# Editing a minibinder against Cytolysin Src-1-like

The target is Cytolysin Src-1-like, a protein from teleost fish; the sequence shown may represent a single domain. Its binding site combines strands and loops, with a proline-rich stretch, several nonpolar side chains and a scattering of charges. All structures and outcomes here are predicted by computation, and none is measured in an experiment.

Target sequence: MHWDQNAFSPSNSLRPAKMPENAEAVSATLTTNRNCTIELTNVTTGYCLINPKVYMSSGFCYHPPQPTVRTTKTEVCSFTKDDDTATGAVGVLTYDLFHMQSRVCSERMAIMFSVPYDYNFYKNWLGVGVFEVARACDKQLYNHMYKEKDFSKFVRSEASGSGVEYKAQHVDLRATMSNVGKSIIKVELYDKMGH

Starting binder: NLTKGELKMEEKKEKKLRKILNAIHDVRLDFIVLKAKLEKNGDDPELIELVEDIVETIEAMEREVWKPLYKTKKRIEKANQ

In silico complex, binder last:
Amino acid sequence: MHWDQNAFSPSNSLRPAKMPENAEAVSATLTTNRNCTIELTNVTTGYCLINPKVYMSSGFCYHPPQPTVRTTKTEVCSFTKDDDTATGAVGVLTYDLFHMQSRVCSERMAIMFSVPYDYNFYKNWLGVGVFEVARACDKQLYNHMYKEKDFSKFVRSEASGSGVEYKAQHVDLRATMSNVGKSIIKVELYDKMGH
Amino acid sequence: NLTKGELKMEEKKEKKLRKILNAIHDVRLDFIVLKAKLEKNGDDPELIELVEDIVETIEAMEREVWKPLYKTKKRIEKANQ
């Protein structure tokens, strides 16, 4: 027997209010000319994304990552340049991949983003990958994903609209990034067995 | 900008905030797993909704801890540059 929940009720008031967010709405609140809004959707059935960590090479976290991205949920965070500076919004966000049924957490997904200040010399870049859970979210991870050519655990691409896909052992990542100063990244995480 | 004593205070604060976050997080994970099991078994929708309410409430608590944890980490990171 299915419970029919067509009516919304105050009985759900035990939860603190959480307003729906989307990348476009969060991006609209940013006033700088260099920022990055990430919309992360967990399309998996078996994983919960937990333990967010942020490393910023330039700029700071404006709208913080949600502590968890559960199955079927979409969550938004944003990063911006320092006010009144000639700098960008550049860094790495990681989430641990918690497998709910086994309660195993052995892998860490990473999203590298670069929205540089000087478009005469640099372009927007996006990277996504899956690393062992012990891999620190730090300057070395950022440099690895931005500069290095060992693509065993990640992919990267200049923002061009076509996006990237990284196929890991247990999950697949798909992501796109807009090629503008107020940039929007959309990342989707899928079960590996879903193809 | 931070003195040596102030940096030690910030490091102590970060450790305490991480302990608070870990304790809240562990409880929330138990309820997330419980909800997934109830849904897979096709259990009572009213029970599933109760568990969802609990998860969302704990998530709000985690958000309130994560924010100051990030700010504390940023101050420590800047002081070590």

The binder has 81 residues and meets the target with two helices. Each round edits the parent sequence, meaning the best design so far, and is compared with it. Edits carry forward only when the variant ranks better.

## Round 1: E59->L

What happens when leucine replaces E59 in the binder's second helix? The variant ranks worse. The glutamate only grazes target T68 and R70, and the leucine variant cannot be placed reliably on the target, so its contacts are unknown. A nonpolar side chain may be a poor match for these polar neighbours.

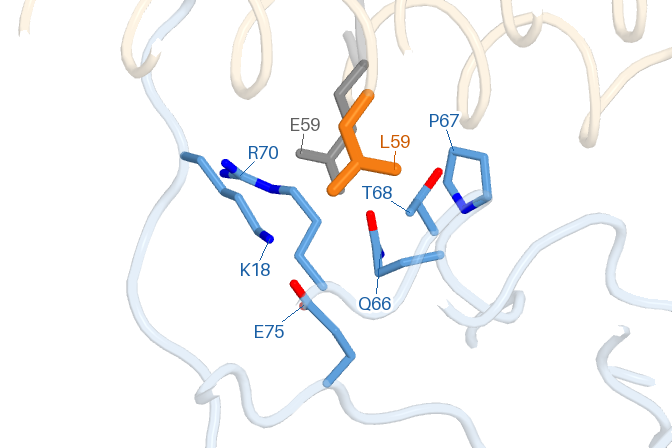
E59->L overlaid on the parent's pose near target T68, R70 and E75, with the old side chain gray, the new one orange and target residues blue. Dashes in these pictures mark polar contacts in a single prediction; the text counts only contacts that most of the models share.

## Round 2: L21->Y

How does tyrosine fare in place of L21 in the first helix? It ranks better and joins the parent sequence. Leucine has no lasting contact with the target, whereas tyrosine rests against target P67. Aromatic rings often pair well with proline rings, which may explain the gain. Elsewhere, binder R63 acquires a salt bridge to target E75.

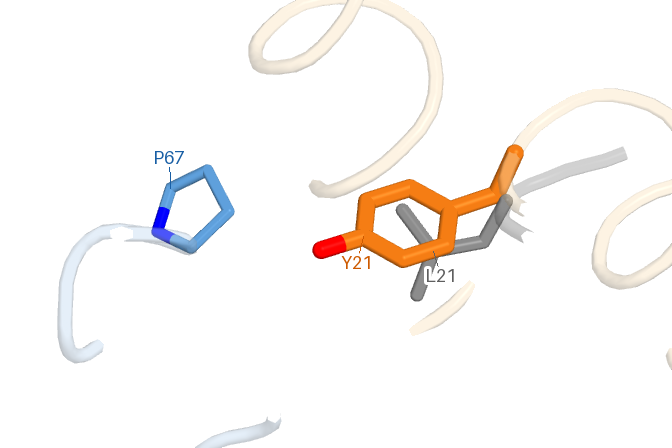
L21->Y beside target P67.

## Round 3: L29->Q/W66->S

What follows from putting glutamine at binder position 29 and serine at 66? The pair ranks far worse. In the parent sequence, L29 on the first helix touches target F98, while W66 on the second lies against target P52 and P67 and hydrogen-bonds to the P65 backbone. The variant has no dependable modelled placement. Lost nonpolar packing is a plausible cause, but this round cannot apportion it between the edits.

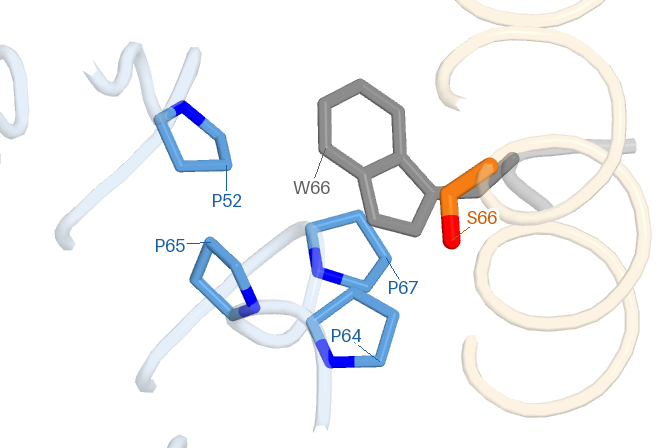
W66->S from the paired variant, overlaid on the parent's pose near target P52, P64, P65 and P67.

## Round 4: W66->S

And what does W66->S do alone? It too ranks far worse, again leaving the binder's placement uncertain. Serine is probably much too small to replace tryptophan's broad ring against the target's prolines, or to reach the same backbone partner. This edit suffices for a large drop; the effect of L29->Q alone remains unknown.

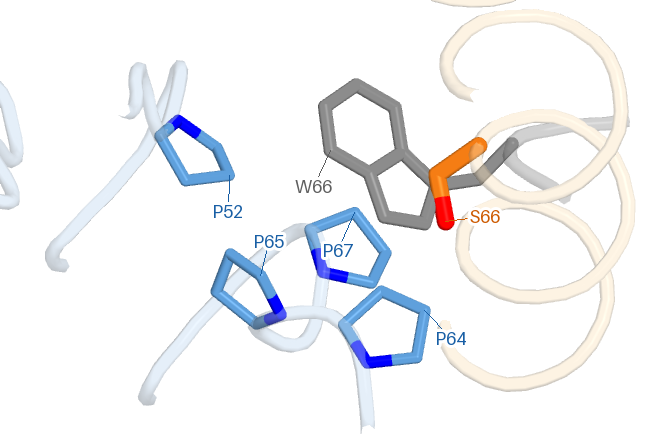
W66->S alone, overlaid on the parent's pose among target P52, P64, P65 and P67.

## Round 5: R28->Q

Does it matter whether the first helix carries arginine or glutamine at position 28? With glutamine the design ranks far better, and the edit is kept. Arginine touches and hydrogen-bonds to target T68, but brings its positive charge close to target R70. Neutral glutamine preserves the hydrogen bond, so relief of repulsion is the likely benefit. Binder E62 also gains a hydrogen bond to target T68.

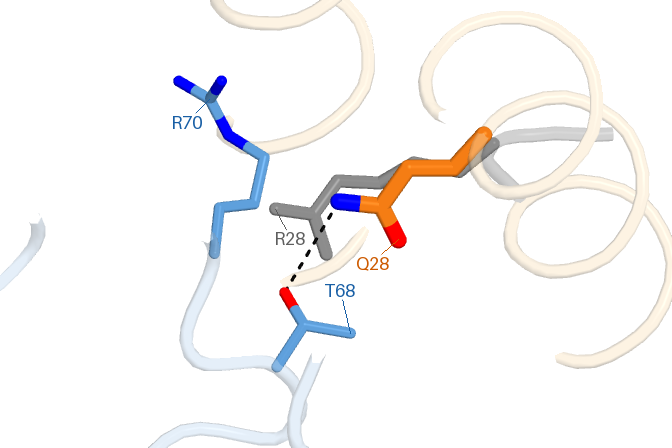
R28->Q with target T68 and R70.

## Round 6: K74->R

What comes of exchanging K74 for arginine in the second helix? The ranking is essentially unchanged, so lysine stays. Where lysine has no consistent partner, arginine lies against target F60 and hydrogen-bonds to the backbone of target C61. Binder E56 also forms a salt bridge with target R15. The contacts do not explain why these additions bring no advantage.

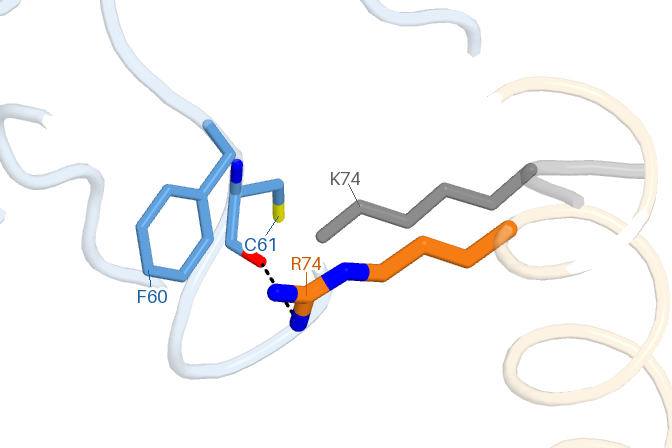
K74->R near target F60 and C61.

## Round 7: Y21->A

How does the binder respond to alanine in place of Y21? It ranks worse, and tyrosine is retained. Alanine loses the contact with target P67, although binder K74 now touches target F60. Since both leucine and alanine trail tyrosine, the ring's reach to that proline appears to matter.

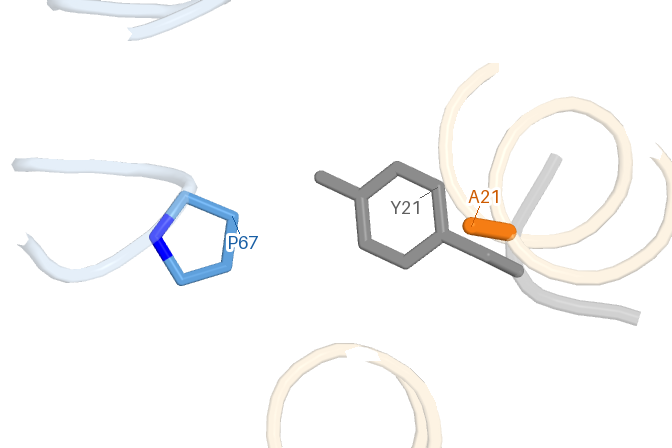
Y21->A beside target P67.

## Round 8: K40->S

What if K40 on the first helix becomes serine? The design ranks about the same. Lysine only brushes target Q101, and serine has no stable contact, so there seems to be little at stake here in this parent sequence.

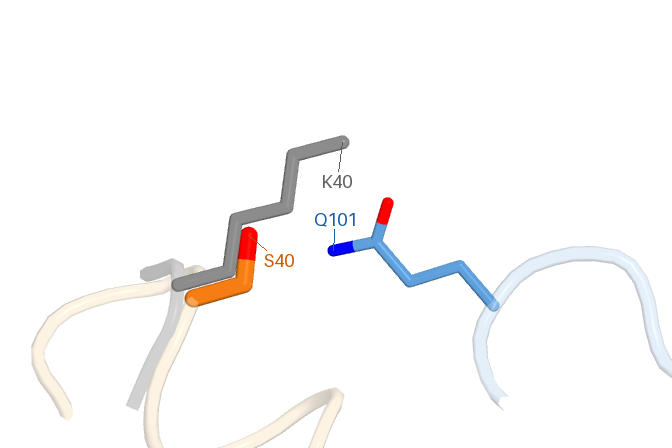
K40->S near target Q101.

## Round 9: E59->R

What does reversing the charge with E59->R do? The result ranks worse. By now binder E59 forms a salt bridge with target R70, while sitting near the similarly charged target E75. Arginine switches partners and pairs with E75. With leucine also ranking worse here, a reasonable inference is that an acid facing R70 is worth more than either replacement offers.

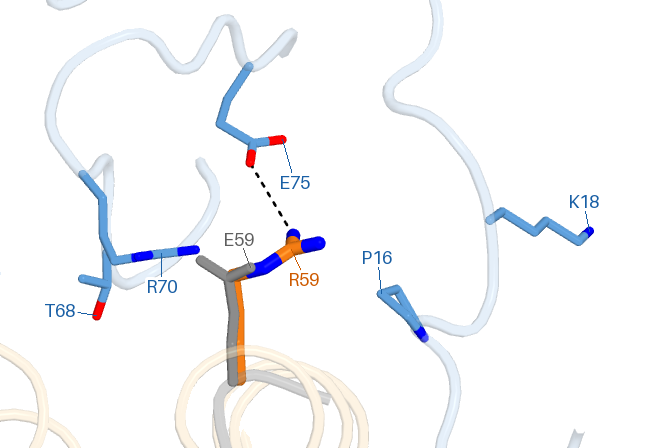
E59->R among target K18, T68, R70 and E75.

## Round 10: A60->V

How does valine compare with A60 on the second helix? The two rank about level, and alanine remains. Neither side chain engages the target consistently, so the extra nonpolar bulk probably has little to act on.

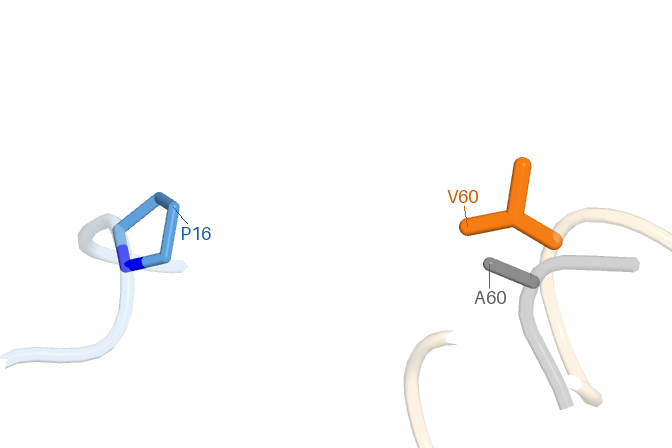
A60->V near target P16.

## Round 11: L29->I

What is the effect of changing binder L29 to its isomer, isoleucine? The ranking hardly moves, and leucine stays. Both residues sit against target F98, suggesting that this aromatic surface accepts either branching pattern in a nonpolar side chain of this size.

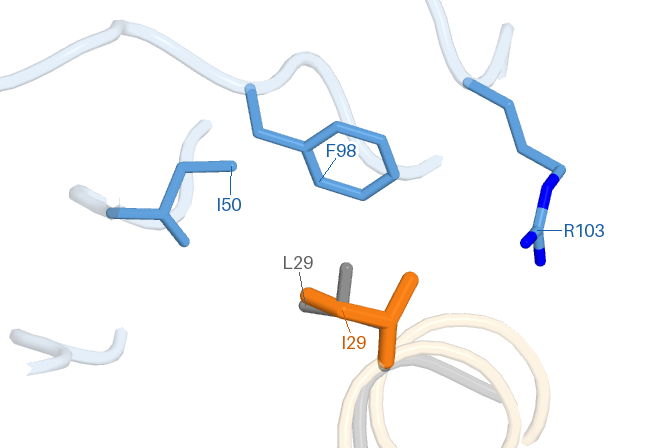
L29->I with target I50, F98 and R103.

## Round 12: D53->Y

Where does the design land with tyrosine replacing D53 on the second helix? It ranks about even with the parent sequence. Aspartate has no persistent contact at this stage, while tyrosine leans on target R15. Aromatic rings can interact favorably with arginine, but this contact apparently adds little.

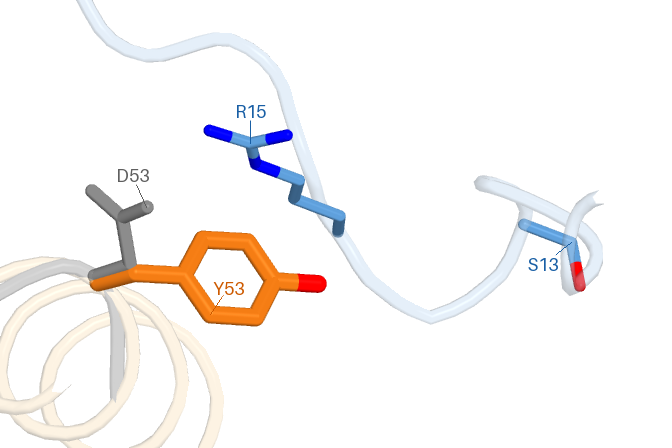
D53->Y near target S13 and R15.

## Round 13: T57->Q/R63->V

What happens when the second helix takes both T57->Q and R63->V? Together they rank worse. Position 57 merely trades a glancing contact with target L14 for another with R15. At 63, valine still touches target P67 but loses arginine's packing and hydrogen bond with target Q66, along with the salt bridge to target E75. Those losses are a plausible explanation, though neither edit is tested alone.

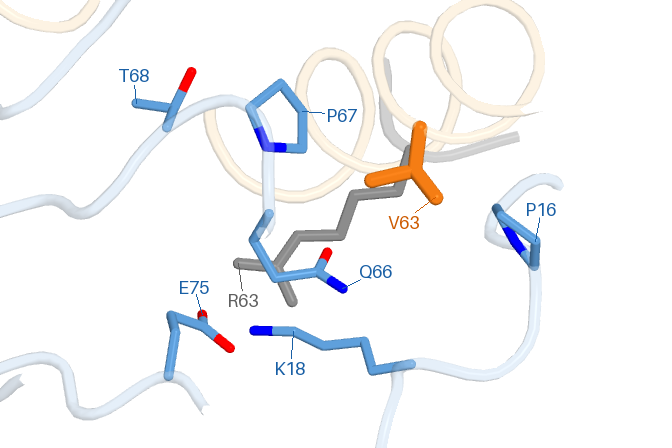
R63->V with target K18, Q66, P67 and E75.

## Round 14: A36->F/Y70->M

How do A36->F on the first helix and Y70->M on the second fare together? This variant ranks better, and both edits carry forward. Alanine touches target M100, while the larger phenylalanine extends across M100 and Q101. Methionine keeps tyrosine's contact with target P64 but gives up target C61.

Elsewhere, binder L29 gains contact with target I50, binder R63 hydrogen-bonds to the backbone of target T68, and binder V33 loses contact with target M100. Broader packing at position 36 could contribute, but the improvement can be assigned only to the pair.

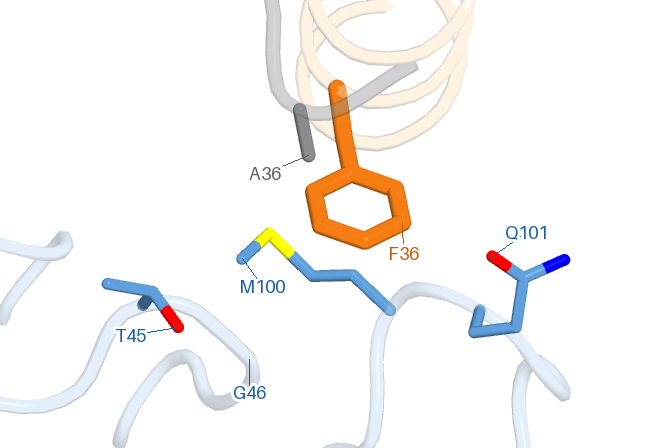
A36->F near target T45, G46, M100 and Q101.

## Round 15: K74->H

What does histidine do in place of binder K74? It leaves the ranking much as it was and is not kept. In this parent sequence, lysine hydrogen-bonds to the backbone of target C61; histidine instead rests on target F60. Lysine, arginine and histidine give similar outcomes, suggesting a tolerant position.

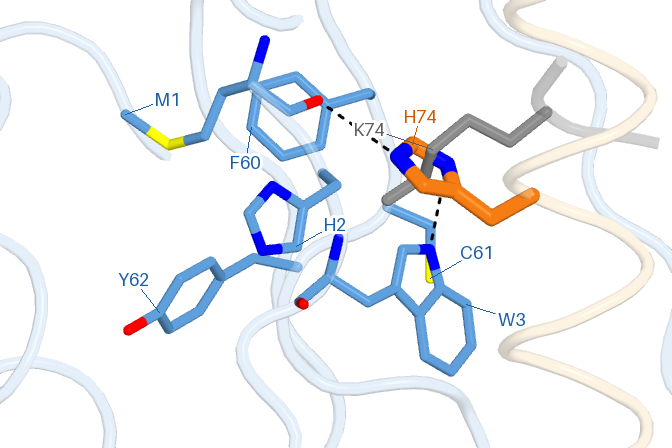
K74->H near target W3, F60, C61 and Y62.

## The design with L21->Y/R28->Q/A36->F/Y70->M

The best design overall comes from round 14. It ranks far better than the start, and its interface is predicted with confidence.

Final binder: NLTKGELKMEEKKEKKLRKIYNAIHDVQLDFIVLKFKLEKNGDDPELIELVEDIVETIEAMEREVWKPLMKTKKRIEKANQ

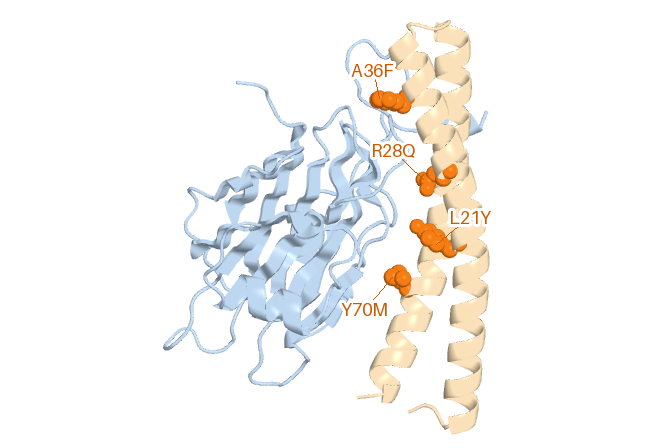
The whole final complex, with the target pale blue, the binder pale orange and side chains that differ from the start as orange spheres.

## What this target wants from a binder

The predictions favor aromatic side chains against the target's prolines: binder W66 at target P52 and P67, and binder Y21 at P67. Small replacements rank worse at both positions, with a large penalty for serine at 66.

Near target T68 and R70, they favor a neutral hydrogen-bonding residue at binder position 28 and an acid at 59. Arginine is best avoided at either, as is leucine at 59. Binder R63 offers a long, positive side chain to target Q66 and E75, though support for keeping it comes from a paired edit.

Against target I50 and F98, the modelled interface uses a nonpolar residue at binder position 29, where leucine and isoleucine rank alike. Binder F36 and M70 are favored as a pair, facing target M100 and P64 respectively. The edits tried at binder positions 40, 53, 60 and 74 make little difference, so an added contact alone is no assurance of stronger predicted binding.